# Reading the interface between a minibinder and a DUF3168 protein

The target is a DUF3168 domain-containing protein, and the sequence used here may be just one domain of it.

Target sequence: MDEVFWALLSGSSAVQSLVGERIFWGIAPQSAGLPYLVLNIISATDNPHMQGAGGFFQYRVQVDSYGADRSAARTLSRAVRGEINGTRAGEIRLILFDAEREIFESGADGRPFRISQDYIVTWRPDHG

The site spans several strands and a neighboring helix, with hydrophobic and charged side chains lying close together. The binder is a helical minibinder of 90 residues.

Starting binder: DEEDEVERFRREEKPQLRKFFRGMDKEELFEIIKLLVDFFKRRGGDDRDEERREFYRLFFEEAREFVEENFPDDEGEFEPLFLEFLRFLQ

Structure prediction before any mutation:
């Protein structure tokens, strides 16, 4: 799932024009230039089907948009949402935007602004 | 203002949703609509995110058109899901 999700963002002209290749799982490098994205898998659940069809997984993926100011972070978060909400690719069957929050402690001297978004990613592995 | 933003959102999302449905078979479509209905139901229906509500409305419209165009003999099979979807879009 991670590689496909990353590829959706890195392959987006709208996202790439803002962050280039600055899309990081887990933690951004200390030297990372703004803006950038940080991705985290918050949870995963298995959803088996009663009728014997292959099951699917649902991941909660947090996408953090970091910007030098609030407008930059918001522009990036909007580009991400516009690119991936309601999409599918490979084994990712559907991505749904779930929630957004602004991190109020952002913007203190030298700290980047952050907008955090949650996406529900429905994943169906290929059959064995 | 709000109406202009909604119309812009729908205009921008519609091509993406048409691409999303393109090539989808009947069984996959049924599963996806069911997942989205279940997801929306879990949110309780009182959703102050206007953009998300518009996304669901647009998804419903495009899914319904896709069924009519590609699976016209099977519209009865999808009707219960669409009715359930409508109950939460209001």
């Amino acid at each position: 799932m991670d590689e496909v999700f990353w590829a959706l963002l890195s392959g987006s002209s709208a996202v790439q024009s803002l962050v280039g290749e600055r899309i990081f799982w887990g933690i951004a490098p200390q030297s990372a230039g703004l803006p950038y994205l940080v991705l985290n898998i918050i949870s995963a659940t298995d959803n088996p089907h009663m009728q014997g069809a292959g099951g699917f997984f649902q991941y909660r993926v947090q996408v953090d948009s970091y910007g030098a100011d609030r407008s930059a972070a918001r522009t990036l978060s909007r580009a991400v949402r516009g690119e991936i909400n309601g999409t599918r690719a490979g084994e990712i069957r559907l991505i749904l935007f779930d929630a957004e929050r602004e991190i109020f402690e952002s913007g203190a001297d030298g700290r980047p602004f952050r907008i955090s978004q949650d996406y529900i990613v429905t994943w169906r592995p290929d059959h064995g | 203002d709000e109406e202009d933003e909604v119309e812009r959102f729908r205009r921008e999302e519609k091509p993406q949703l048409r691409k999303f449905f393109r090539g989808m078979d009947k069984e996959e479509l049924f599963e996806i609509i069911k997942l989205l209905v279940d997801f929306f139901k879990r949110r309780g229906g009182d959703d102050r995110d206007e953009e998300r509500r518009e996304f669901y409305r647009l998804f419903f419209e495009e899914a319904r058109e896709f069924v009519e165009e590609n699976f016209p003999d099977d519209e009865g099979e999808f009707e219960p899901l669409f009715l359930e979807f409508l109950r939460f879009l209001q």

All structures and outcomes here are model predictions, and none comes from an experiment.

At the start, binder helix 1 lies along target residues G82 to R88. Helix 2 crosses the target's F56, R93, L94, L96 and D98, while helix 3 reaches its R78, R81 and L96. Each design mutates the best design so far and is compared with it.

## 1. Q16->E/L17->F/E51->K

With Q16->E/L17->F/E51->K in place, the binder is predicted to fall far short of the starting design. The model cannot place it reliably, so only the old contacts offer clues. Binder Q16 donated a hydrogen bond to the target's G82 backbone, L17 grazed G86, and E51 formed salt bridges with R78 and R81. Lysine facing those arginines could turn attraction into repulsion, though any of the mutations may contribute.

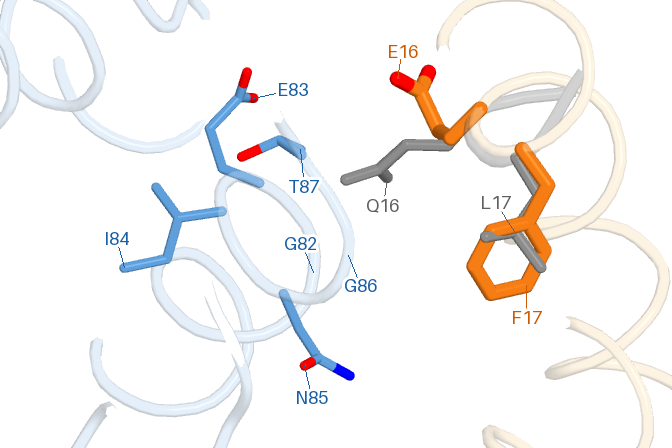
Q16->E and L17->F near target G82 to T87, laid onto the earlier design's pose, with old side chains gray, new ones orange and target residues blue. In every panel, a dashed line is a polar contact in that particular model; the text goes by what most predictions agree on, which may be fewer bonds.

## 2. Q16->F/E28->I/R52->K

The interaction made by the Q16->F/E28->I/R52->K variant is predicted to be far weaker than that of the starting design. Again, no dependable pose emerges. Phenylalanine cannot reproduce binder Q16's hydrogen bond, and isoleucine cannot replace E28's salt bridge with target R93. Lysine keeps the charge of binder R52, which bonded to the target's D98 backbone. Their separate effects are unknown.

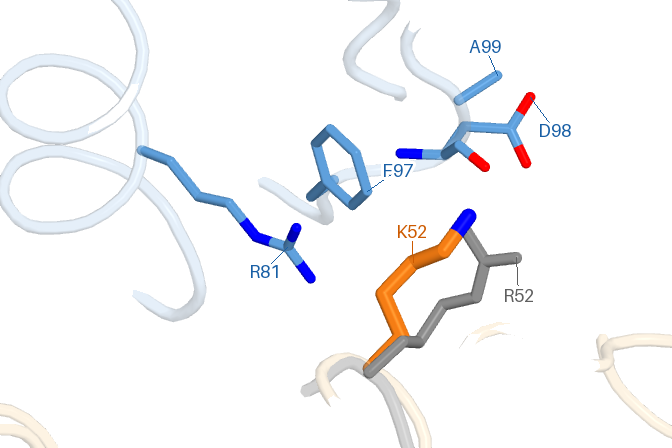
R52->K near target R81, F97, D98 and A99, laid onto the earlier design's pose.

## 3. F20->A/L35->Y/R52->K

F20->A/L35->Y/R52->K is evaluated for its effect on binding, and the prediction is favorable. Binder F20 lay against target G86, T87, R88 and L94, whereas alanine only brushes that patch, and the pose shifts. Binder Y35 reaches target N47, Q58 and I120, where leucine touched F56. Binder K52 keeps the backbone hydrogen bond to target D98 and adds a salt bridge with it.

In the new pose, binder Y56 also bonds to the target's F97 backbone. The smaller residue at 20 may let the helices settle differently, but no mutation can take sole credit. All three are carried forward.

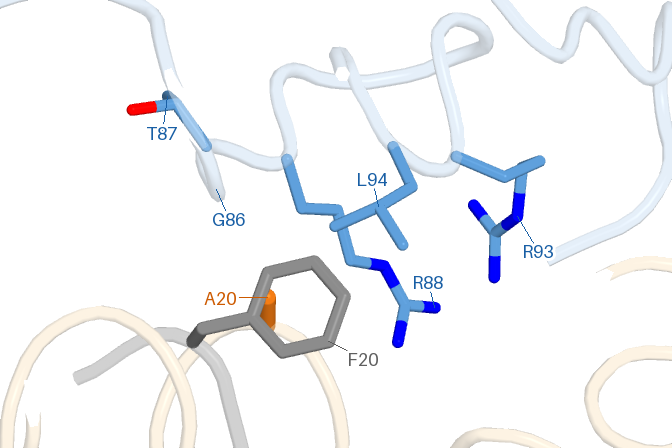
F20->A beside target G86, T87, R88, R93 and L94.

## 4. L17->M/F21->W/E28->F

The complex bearing L17->M/F21->W/E28->F is likely far looser than that of the best design so far, and its pose is uncertain. Binder L17 rested on target G86, while F21 had no lasting target contact. Binder E28 touched target F56 and paired with both R93 and R124. Losing those salt bridges is a plausible cause, although the helix 1 mutations could also disturb the binder's own packing.

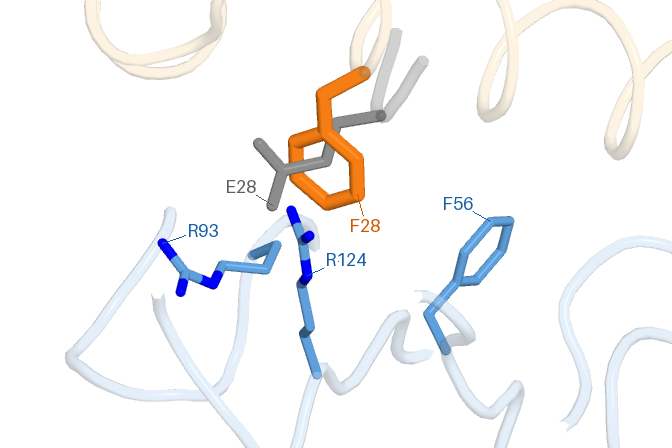
E28->F among target F56, R93 and R124.

## 5. K34->F/L36->D/R43->S

What K34->F/L36->D/R43->S is predicted to do is reduce binding. Binder F34 finds target M50, where lysine had no steady partner. However, binder D36 puts a charge against target L96, previously met by leucine, and S43 gives up arginine's salt bridge with target D98, merely skimming R60. A carboxylate on a hydrophobic surface and a lost ion pair may together outweigh the new contact.

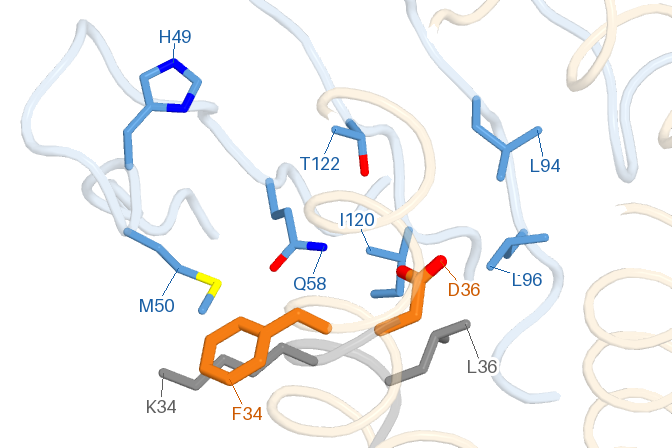
L36->D and K34->F with target H49, M50, Q58, L94, L96, I120 and T122.

## 6. L17->N/E31->Q/Y35->S

In this model, L17->N/E31->Q/Y35->S appears to leave the binder much worse at binding, with no trustworthy pose. Binder L17 contacted target G86, E31 leaned on F56, and Y35 covered N47, Q58 and I120. Serine is too short to span the tyrosine's patch, and asparagine makes position 17 polar. Either could matter, as could the charge lost at 31.

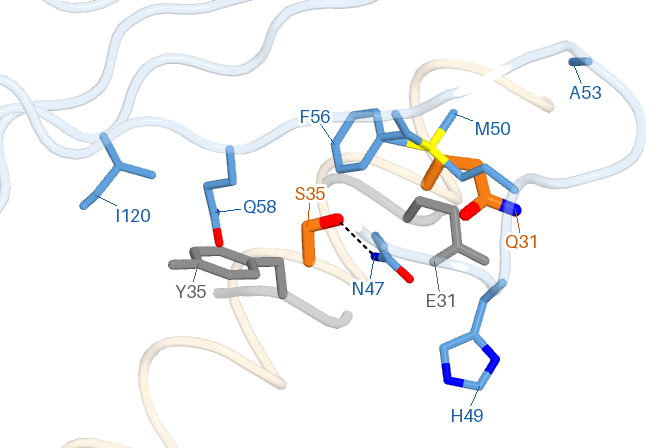
Y35->S and E31->Q near target N47, H49, M50, F56, Q58 and I120.

## 7. F39->H

With F39->H in place, the binder is predicted to outperform the best design so far. Binder F39 lay against target D98 and I120. Histidine keeps both contacts and adds a hydrogen bond to D98. A ring that offers the carboxylate a polar partner probably suits this spot better than a purely hydrophobic one. H39 is carried forward.

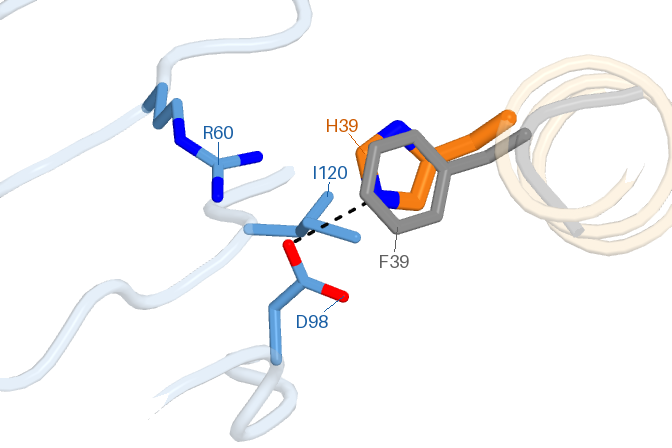
F39->H beside target R60, D98 and I120.

## 8. E28->W

The E28->W variant's interaction is predicted to lose a great deal of strength against the best design so far. Tryptophan touches target F56, R93 and R124, but cannot form glutamate's salt bridges with the arginines. Binder D25 and D49 also lose their bridges to target R124 and R81, although binder E13 gains one with R81. This single mutation suggests that bulk cannot stand in for negative charge at 28, which fits designs 2 and 4.

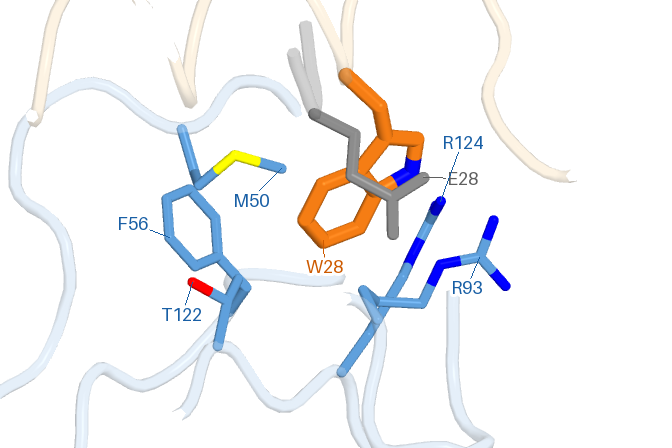
E28->W with target M50, F56, R93, T122 and R124.

## 9. F9->R

For F9->R, the predicted effect on binding is favorable. Binder F9 had no stable target contact, and the arginine sits near target R78, a like charge. Elsewhere, binder R43 gains a hydrogen bond to the target's D98 backbone and is no longer close to R60, while binder H39 loses touch with target I120. The local contacts do not explain the gain, which may be indirect. R9 is carried forward.

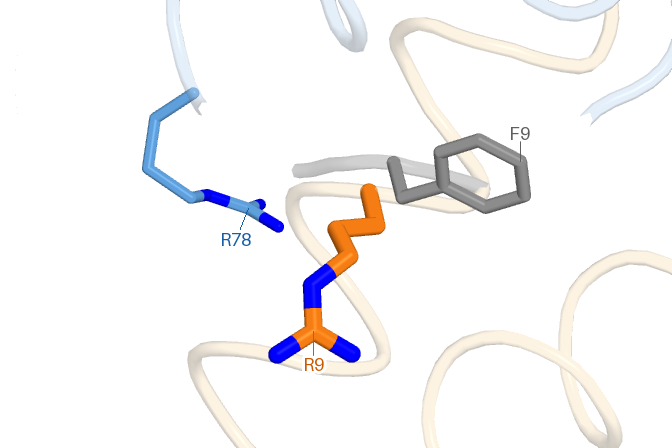
F9->R near target R78.

## 10. A20->S

The complex bearing A20->S is likely about as tight as that of the best design so far. Binder A20 touched the target only lightly, while serine hydrogen-bonds to the backbone of target G86 and R88. Meanwhile, binder G23 loses its backbone bond to target R93. The new bonds may simply offset that loss and the bonds serine would otherwise make with water. A20 stays.

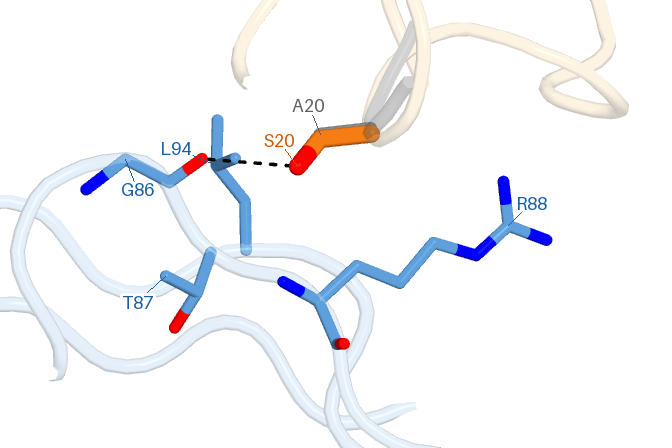
A20->S beside target G86, T87, R88 and L94.

## 11. E12->Q

E12->Q is expected to leave binding essentially as it was. Binder E12 had no regular partner, whereas glutamine contacts target G82 and bonds to its backbone. Binder E5 gains a salt bridge with target R78, but binder D49 loses its bridge with R81. These exchanges seem to balance out, and E12 stays.

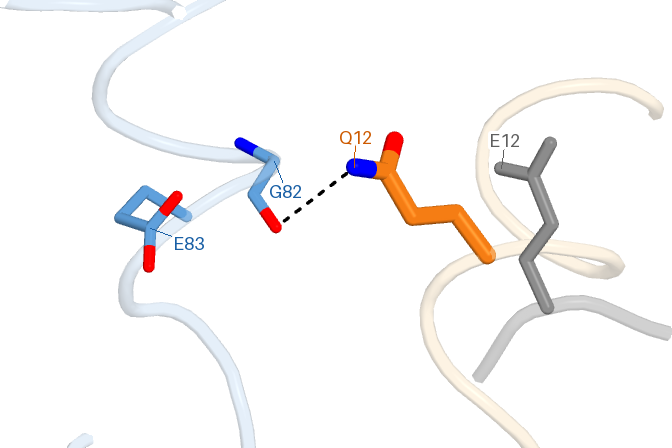
E12->Q near target G82 and E83.

## 12. Q16->S/E27->I/I32->Q

In this model, Q16->S/E27->I/I32->Q appears to leave the binder worse at binding. Binder S16 bonds to the target's G86 backbone, which glutamine only grazed, and position 27 stays peripheral. Binder Q32 still meets target L94 and now hydrogen-bonds to T122, where isoleucine packed against both. Binder F59 loses contact with target L94. A polar amide may unsettle this hydrophobic cluster, though its effect is not isolated.

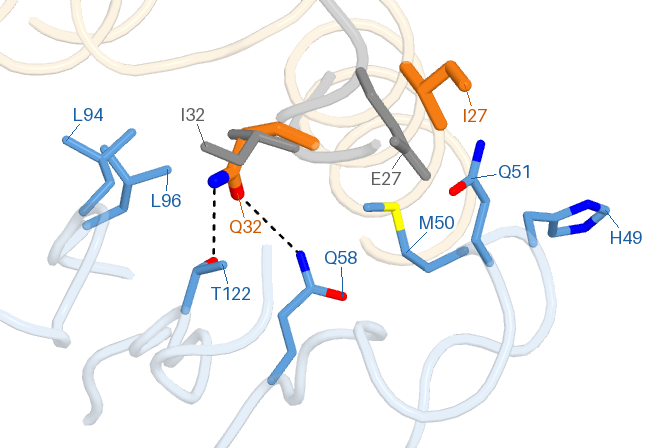
I32->Q and E27->I with target H49, M50, Q51, L94, L96 and T122.

## 13. E28->Y/E51->Y/Y56->L

With E28->Y/E51->Y/Y56->L in place, the binder is predicted to do far worse than the best design so far. The new tyrosines keep touching the target, but the salt bridges vanish: from binder 28 to target R93 and R124, and from binder 51 to target R78 and R81. Binder L56 loses tyrosine's contact with target L96 and its bond to the F97 backbone. Given design 8, the mutation at 28 might be enough to explain the drop.

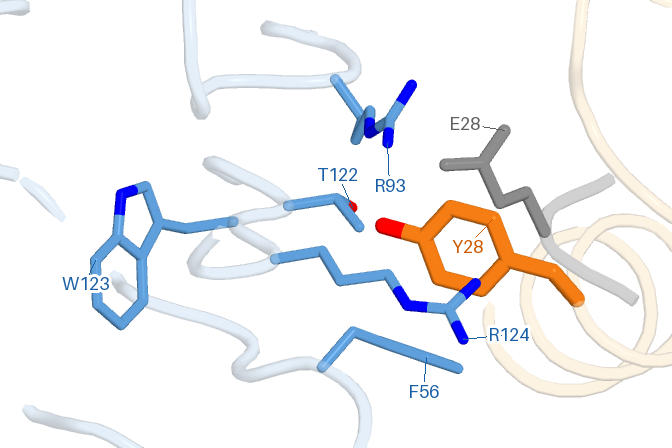
E28->Y among target F56, R93, T122, W123 and R124.

## 14. I32->V

The I32->V variant is predicted to keep roughly the strength of the best design so far. Valine retains isoleucine's contact with target T122 but no longer reaches L94, and binder F59 again loses L94. Since design 12 lost that F59 contact too, it is unlikely to explain that decline alone. A slightly smaller hydrophobic side chain seems tolerated, and I32 stays.

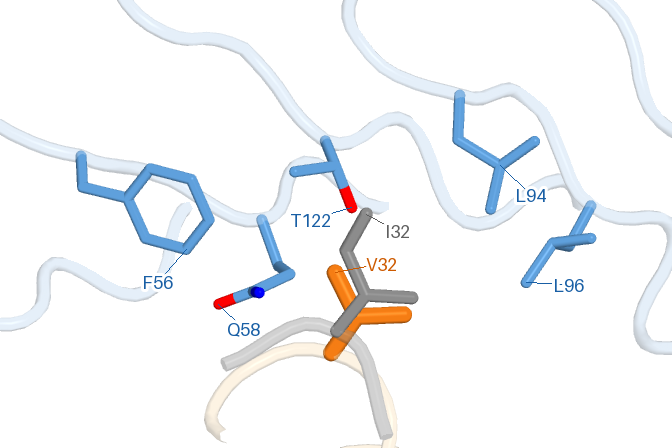
I32->V with target F56, Q58, L94, L96 and T122.

## 15. E28->D

For E28->D, the predicted effect on binding is neutral. Although shorter than glutamate, aspartate preserves the salt bridges with target R93 and R124 and the contact with F56. Set beside the uncharged replacements, all in designs that fared much worse, this suggests that charge matters more than length here. E28 stays.

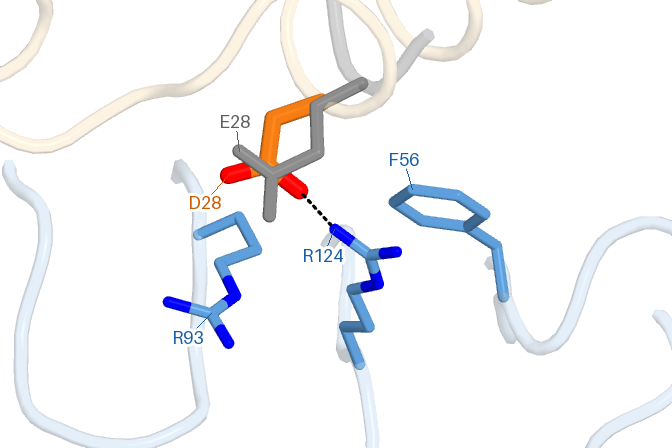
E28->D among target F56, R93 and R124.

## 16. Q16->R

The complex bearing Q16->R is likely no tighter or looser than that of the best design so far. Binder Q16 only skimmed the target between G82 and T87. Arginine bonds to the backbone of target G82 and N85 and lies along G86 and T87. Holding a long, flexible side chain still may cost as much as these contacts return. Q16 stays.

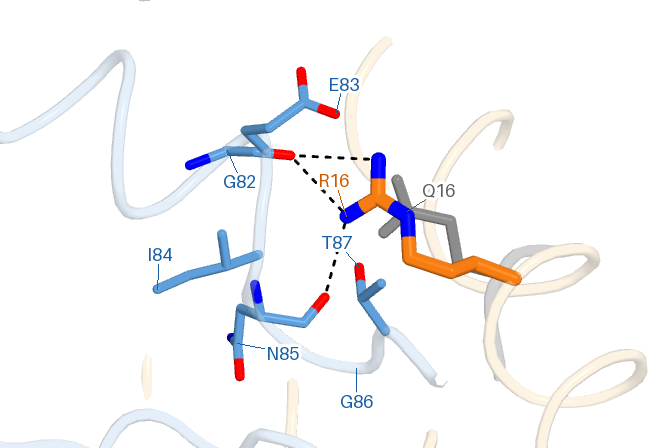
Q16->R along target G82 to T87.

## 17. D49->L

D49->L is expected to make little difference to binding. This binder loop residue trades a salt bridge with target R81 for contact with target E100. Binder E51 also loses its bridge with target R78, which binder E5 picks up. Ion pairs on this side may be more interchangeable than those at binder position 28. D49 stays.

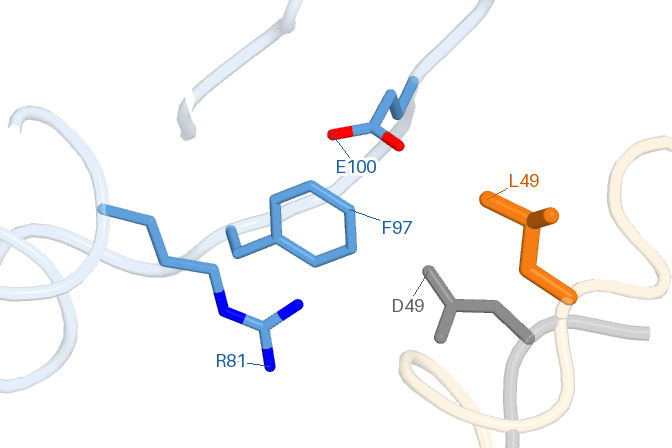
D49->L near target R81, F97 and E100.

## 18. K52->S

In this model, K52->S appears to leave the binder no better or worse at binding. Serine keeps the hydrogen bond to the target's D98 backbone, but gives up lysine's salt bridge with D98 and its packing against F97 and D98. The backbone bond, shared by arginine, lysine and serine here, may matter more than the charge. K52 stays.

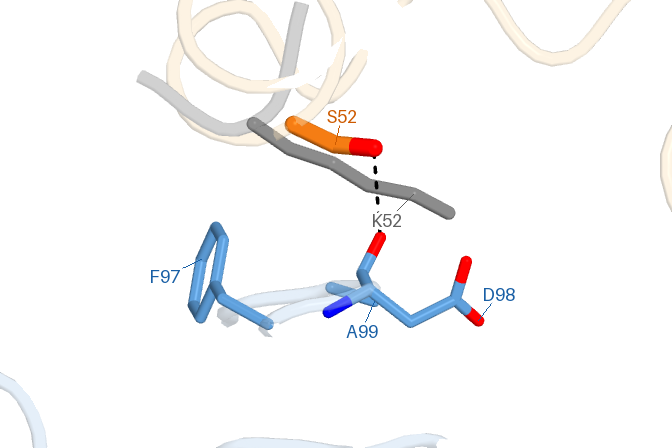
K52->S beside target F97, D98 and A99, with the old binder laid onto the new pose.

## What the predictions favor for this target

The best design overall is design 9, which carries F9->R/F20->A/L35->Y/F39->H/R52->K. It is predicted to bind far better than the start, and the model is confident of its interface.

Final binder: DEEDEVERRRREEKPQLRKAFRGMDKEELFEIIKYLVDHFKRRGGDDRDEEKREFYRLFFEEAREFVEENFPDDEGEFEPLFLEFLRFLQ

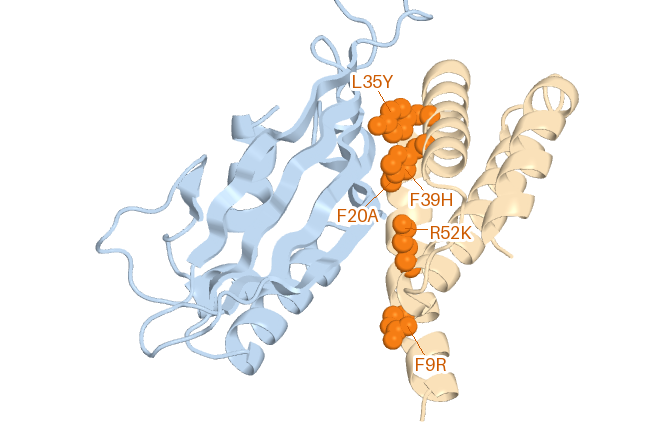
The whole final complex, with the target pale blue, the binder pale orange and side chains that differ from the start shown as orange spheres.

The predictions most clearly favor an acid at binder position 28, either glutamate or aspartate, pairing with target R93 and R124. They also favor histidine over phenylalanine at binder 39, where it hydrogen-bonds to target D98. Binder R43 and a hydrogen-bond donor at 52 complete the polar contacts around that aspartate. Arginine at binder 9 is favored for reasons that remain unclear.

Between the polar patches, the favored designs cover target L94 and L96 with binder M24, I32, L36, F55, Y56 and F59, and valine also serves at 32. They keep binder Y35 against target Q58 and I120, a small residue at 20, and E51 facing target R78 and R81. Support for most of these choices comes from contacts or combined mutations, so it is less direct.

The predictions argue against hydrophobic or aromatic residues at binder 28 and, more tentatively, against polar residues at 32 and 36, shrinking Y35, or removing the acid at 51. Extra hydrogen bonds from binder positions 12, 16 and 20 bring no predicted gain. This target appears to favor a hydrophobic center flanked by well-placed charged and polar partners.